# Binding the exposed strand of a bacterial pleckstrin homology domain

## The site

An exposed β-strand poses a particular chemical problem. Its backbone amides and carbonyls can pair with a binder's strand, but those hydrogen bonds largely replace bonds to water, and the side chains must also suit the surfaces on either side. The target here, a bacterial pleckstrin homology domain-containing protein, offered such a strand beside a helix. All structures and effects described here came from a structural model, and are plausible predictions that no experiment has checked.

Target sequence: MSDVVYDNKGQLEQIQSGLIEGEQIIAVYDAIGAGTGFIGLTNRRIIVQDKSFVGKRFAITSIPYSKVSSVSVVSNKSWAGQFFSSGTIAITVGTHVYEVEFRGSDKAHTVHNLILSRAS

Starting design, a 72-residue minibinder: EDIYNYEFEVIIRGNRFRIRRFRKGKATVKYSKNGRNFKLVKARFKNNFLQLTFIRRDKKGIRIYLVTIKVR

The binder's sixth strand paired with the target's strand from Ser69 to Lys77. On one side, binder Leu66, Thr68 and Phe49 met the helix carrying target His112 and Leu116. On the other, binder Ile12, Arg63 and Tyr65 lay against the sheet around target Val74. Each variant was made from, and compared with, the best design up to that point, called the working design.

## The paired strand and the face of the sheet

When leucine in place of Lys59, glutamate in place of Ile62 and histidine in place of Tyr65 were introduced into the starting design, predicted binding was greatly weakened. Lys59 had only grazed target Trp79, but Ile62 had paired its backbone with target Lys77, and Tyr65 had rested on target Val74. The variant could not be placed reliably on the target. Glutamate favors a strand less than isoleucine does, and histidine offers less nonpolar surface than tyrosine, so either may have contributed.

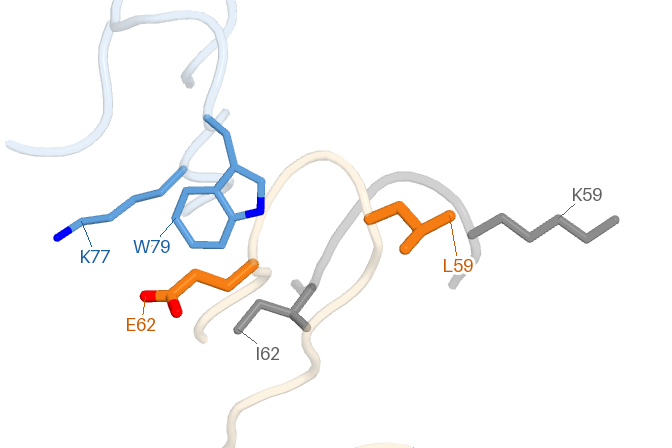
Glutamate in place of Ile62 and leucine in place of Lys59 near target Lys77 and Trp79, with old side chains gray, new ones orange and target residues blue. The close-ups each come from a single predicted structure, whose polar contacts are dashed; the text follows the consensus of the predictions, so the two can differ.

The predicted affinity of the variant with phenylalanine in place of Arg13 and leucine in place of Ile62 sank below that of the working design. Arg13 had hydrogen-bonded to target Thr88 and Glu99 and formed a salt bridge with target Glu101. Phenylalanine has no charge or donor groups for this acidic patch, a plausible cost. However, the model found no dependable arrangement for the complex, and the change at position 62 could also have mattered.

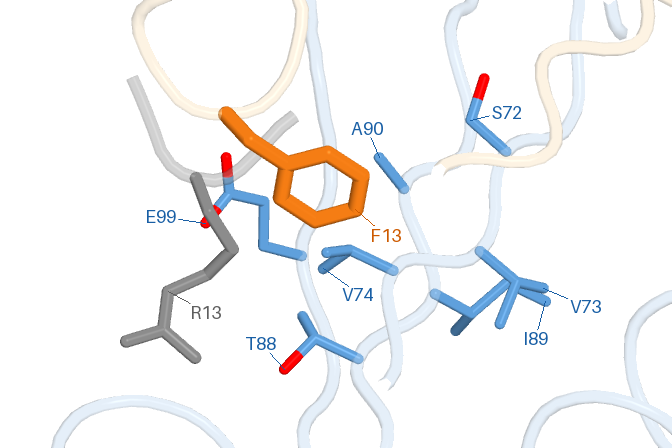
Phenylalanine in place of Arg13, with target Val74, Thr88, Ala90 and Glu99 among the residues drawn.

With glutamate in place of Ile12 as its only substitution, the binder was expected to bind far less strongly. Ile12 had covered a mostly nonpolar patch formed by target Ser72, Val73, Val74 and Ala90. No convincing complex emerged, probably because a carboxylate there would have to shed water with no positive partner, close to target Glu99.

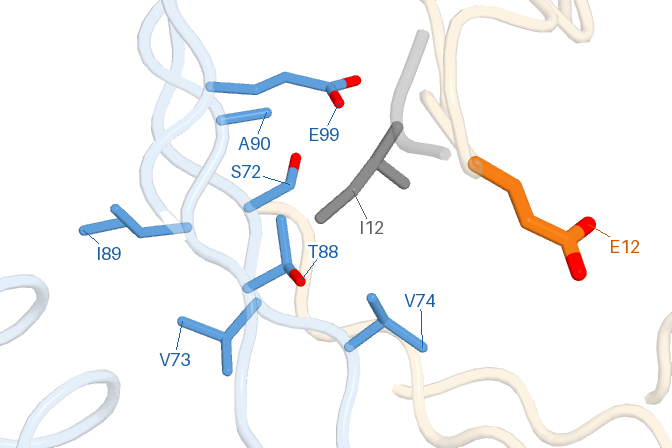
Glutamate in place of Ile12, overlaid on the earlier design's pose, near target Ser72, Val73, Val74 and Ala90.

Introducing phenylalanine in place of Ile12, serine in place of Gln51 and serine in place of Thr68 weakened predicted binding. Phe12 covered the same target residues as isoleucine, and Ser68 kept the backbone pairing with target Val71 and the hydrogen bond to target His112. Position 51 remained marginal. Elsewhere, binder Arg13 lost some contact with target Thr88 and Glu99, and binder Phe49 left target Ser120. Preserving the local contacts had not preserved the surrounding fit.

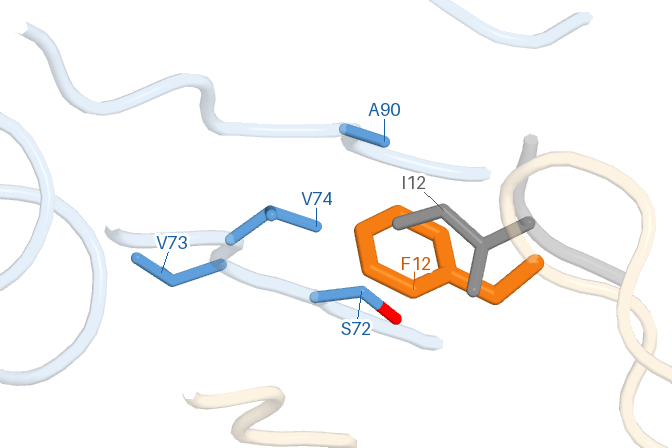
Phenylalanine in place of Ile12 beside target Ser72, Val73, Val74 and Ala90, with the old binder overlaid on the new pose.

For the variant with leucine in place of Lys59, histidine in place of Ile64 and asparagine in place of Leu66, computed affinity fell far below the working design's. Ile64 and Leu66 had paired with target Ser75 and Val73 while their side chains lay against target Lys77 and His112. The new contacts could not be modelled with any certainty. Two polar replacements may have cost both strand stability and nonpolar cover, although neither was tested alone.

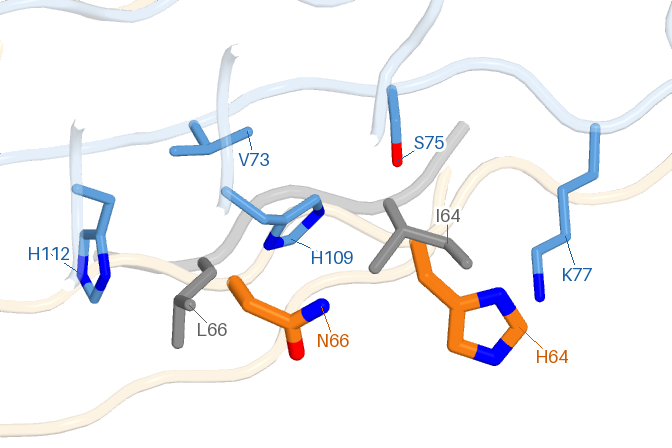
Histidine in place of Ile64 and asparagine in place of Leu66, overlaid on the earlier design's pose, near target Val73, Ser75, Lys77 and His112.

## The helix flank

Given leucine in place of Lys70, the binder was predicted to bind more strongly. Lysine had paired with target Ser69 and reached the backbone of target Ala119. Leucine kept the pairing and settled against target Val68 and Leu116, suggesting that this corner suited a compact hydrophobic side chain. Binder Arg72 took over the hydrogen bond to Ala119, while binder Ile69 lost contact with target Ser70. This variant became the working design.

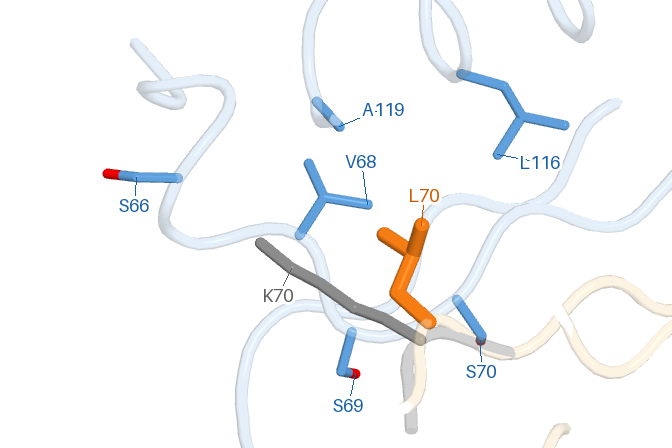
Leucine in place of Lys70 among target Val68, Ser69, Leu116 and Ala119.

When tyrosine in place of Arg57 and tyrosine in place of Leu66 were introduced, modelled binding weakened. Position 57 touched target Trp79 before and after. Tyr66 kept its backbone pairing, but its side chain left target His112 for target Val73 and His109, and binder Ile12 lost contact with Val73. The ring may have fitted less well than leucine between strand and helix.

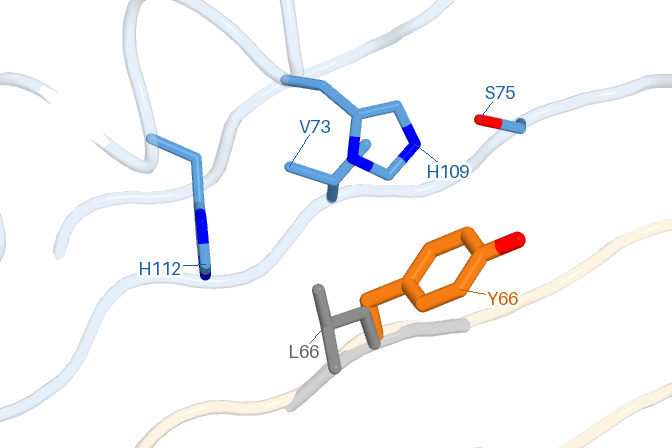
Tyrosine in place of Leu66 near target Val73, His109 and His112.

## The rim and the center of the interface

The variant with lysine in place of Tyr6, lysine in place of Ile11 and aspartate in place of Asn48 rose above the working design in predicted affinity. Positions 6 and 48 made no lasting contact with the target, and position 11 only brushed target Ala90, Val97 and Glu99 in either form. The contacts did not explain the gain. All three substitutions were carried forward.

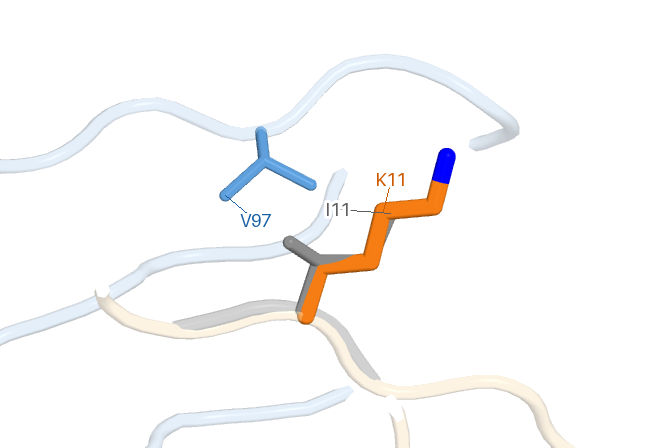
Lysine in place of Ile11 near target Val97.

Edited to carry phenylalanine in place of Ile12 and serine in place of Thr68, the new working design was expected to bind much less strongly. This time the pair, without Ser51 and in a changed background, yielded no trustworthy complex. Both substitutions removed β-branched residues, which favor strands, from positions touching the target's sheet and helix. That was a possible cause, but the two effects were never separated.

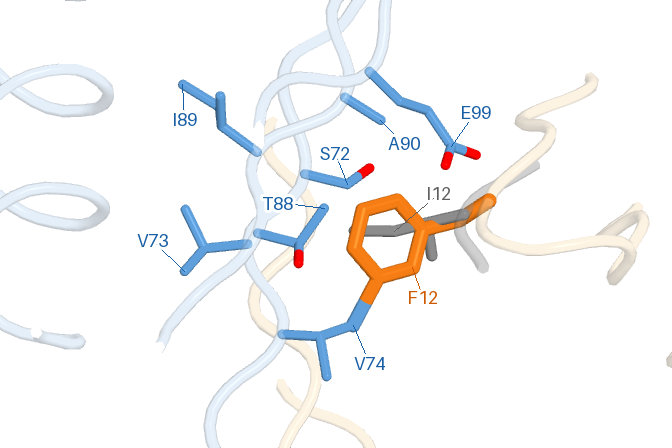
Phenylalanine in place of Ile12, with target Ser72, Val73, Val74 and Ala90 among the residues drawn.

Introducing lysine in place of Arg57 left predicted binding essentially unchanged. Arginine had only skimmed target Trp79 in this design, and lysine made no consistent contact. The charge was conserved, and the lost touch apparently mattered little. Arg57 was retained.

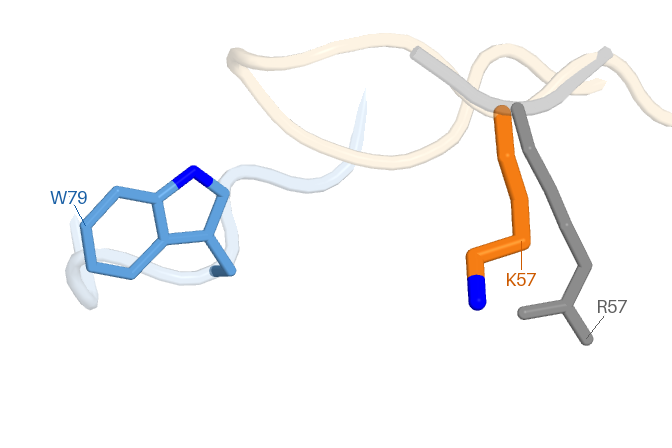
Lysine in place of Arg57 near target Trp79.

With tryptophan in place of Tyr65, modelled affinity dropped far below that of the working design. The indole kept tyrosine's contact with target Val74 and added target Ser72, which binder Val67 now touched as well. The contacts alone did not account for the loss. Perhaps the larger ring fitted awkwardly, but in any case more contact did not mean a better design.

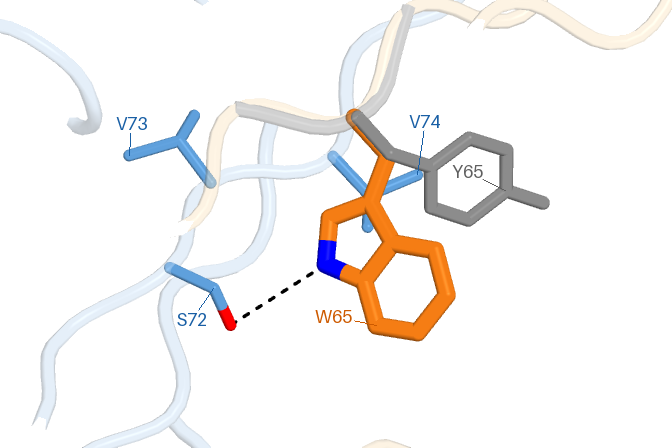
Tryptophan in place of Tyr65 beside target Ser72, Val73 and Val74.

Given serine in place of Gly25 and valine in place of Asp58, the binder was predicted to bind more strongly. Neither new loop residue held a contact with the target, and the backbone hydrogen bond from position 58 to target Trp79 disappeared. The binder's first strand and adjoining loop changed partners: Ile12 left target Ser72, Val73 and Val74, Val10 met target Ser70, and Arg13 formed a salt bridge with target Glu99. The benefit therefore seemed indirect and could not be assigned to either substitution. Both entered the working design.

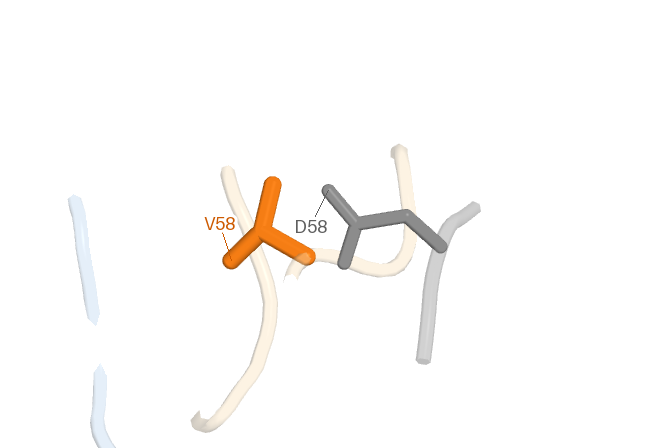
Valine in place of Asp58, with the old binder overlaid on the new pose and no target residue near enough to draw.

## The binder's C-terminal segment and the target's helices

When phenylalanine in place of Leu66 and lysine in place of Arg72 were introduced, computed binding was weakened. Phe66 kept its pairing and its contact with target His112, and also reached target His109. Arg72 had by now been hydrogen-bonding to the backbone of target Tyr65, Ser66 and Val68, whereas lysine bonded to that of target Ala119. A guanidinium group can span several carbonyls more readily than an amine can, which may explain part of the loss.

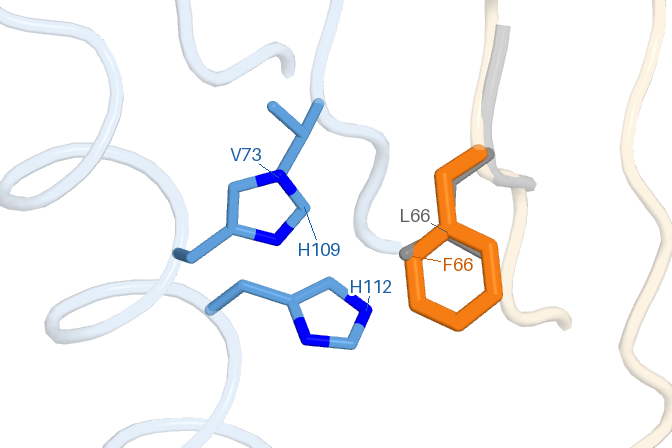
Phenylalanine in place of Leu66 near target Val73, His109 and His112.

The variant with valine in place of Ile62, lysine in place of Leu66 and arginine in place of Leu70 was predicted to have lower affinity than the working design. All three positions kept their backbone pairing. Val62 added contact with target Lys77 and Trp79, and Lys66 still lay against target His112. Arg70 traded leucine's nonpolar contacts with target Val68 and Ala119 for hydrogen bonds to the backbone of target Tyr65 and Val68, while binder Val10 and Ile69 left target Ser70. The result was consistent with a hydrophobic preference at position 70, without isolating it.

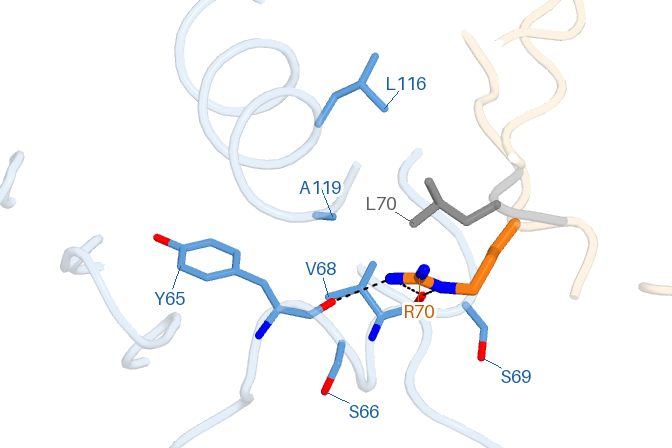
Arginine in place of Leu70 among target Tyr65, Ser66, Val68, Ser69, Leu116 and Ala119.

With leucine in place of Arg72, the binder was expected to bind less strongly. Leucine's side chain could not replace arginine's hydrogen bonds to the target backbone, and it found no stable contact. Binder Ile12 returned to its earlier patch, while binder Arg13 lost its salt bridge with target Glu99. This lone substitution supported the idea that Arg72 anchored the end of the binder.

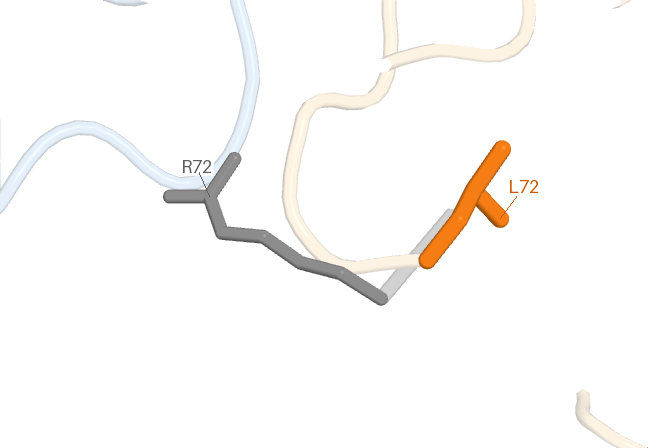
Leucine in place of Arg72, with the old binder overlaid on the new pose and no target residue within drawing range.

Introducing glutamine in place of Thr68 greatly weakened predicted binding. Threonine had done three jobs: pairing with target Val71, hydrogen-bonding to target His112 and packing against target Leu116. The variant had no well-defined placement. Glutamine can also form hydrogen bonds, but was probably too long for this spot, and it lacked threonine's β-branch.

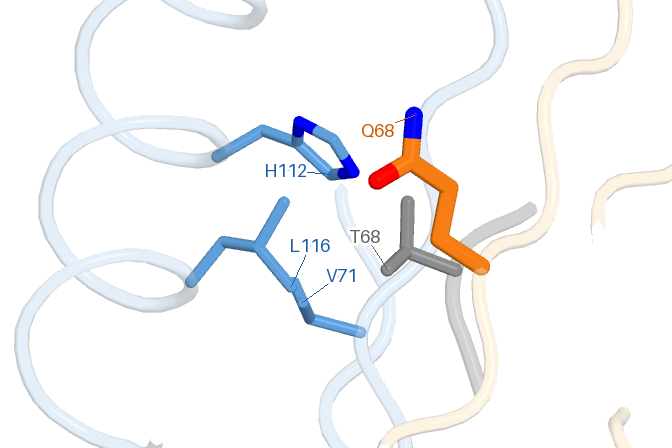
Glutamine in place of Thr68 near target Val71, His112 and Leu116.

For the variant with tyrosine in place of Phe49 and phenylalanine in place of Ile69, expected affinity sank far below the working design's. Tyr49 kept contact with target Leu116 but lost target Ser120. Phe69 touched target Ser70 as isoleucine had, and binder Arg13 regained target Thr88. These small changes did not explain so large a loss, though an added hydroxyl against the helix or a bulkier strand residue might have been costly.

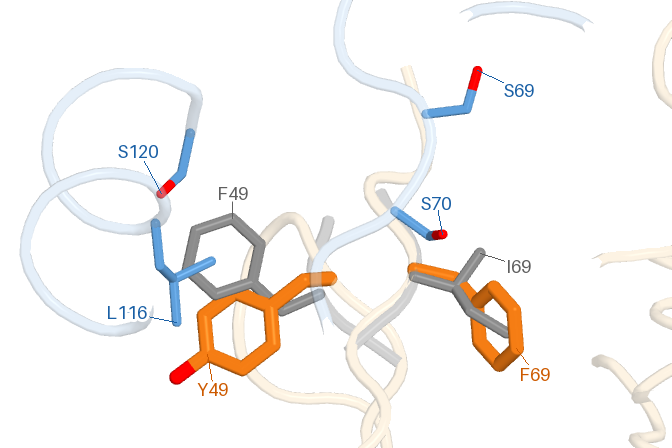
Tyrosine in place of Phe49 and phenylalanine in place of Ile69, near target Ser69, Ser70, Leu116 and Ser120.

## The resulting complex

The best design carried Lys6, Lys11, Ser25, Asp48, Val58 and Leu70 as its substitutions. It was predicted to bind far better than the starting design, with a confidently modelled interface.

Final sequence: EDIYNKEFEVKIRGNRFRIRRFRKSKATVKYSKNGRNFKLVKARFKNDFLQLTFIRRVKKGIRIYLVTILVR

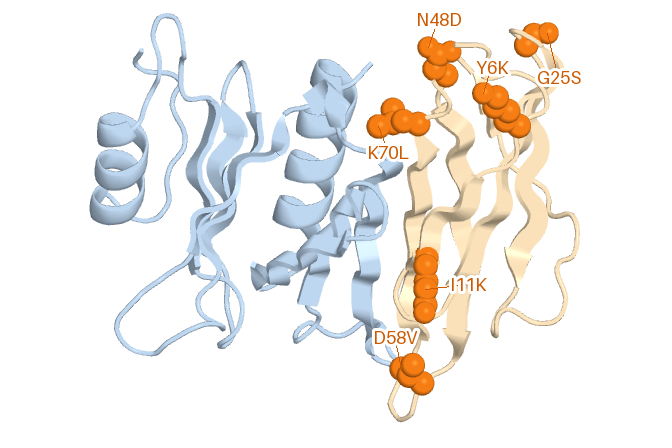
The whole final complex, with the target pale blue, the binder pale orange and the side chains that differ from the start as orange spheres.

## What this target wants from a binder

The predictions favored an extended strand, with binder positions 60, 62, 64, 66, 68 and 70 pairing along the target backbone from Trp79 back to Ser69. Toward the helix, they favored a compact hydrophobic leucine at 70, a short threonine at 68 to meet target His112 and Leu116, and an arginine at 72 to reach the backbone around target Ser66. On the sheet side, they favored tyrosine at 65 over target Val74. Ile62, Ile64, Leu66, Ile69, Phe49 and the salt-bridging Arg13 also appeared worth keeping, although they were changed only in combinations.

The clearest things to avoid were glutamate at 12, tryptophan at 65, glutamine at 68 and leucine at 72. More broadly, the predictions favored preserving the size and shape of the central side chains over adding bulk, while leaving room for changes at the rim and in loops that hardly met the target.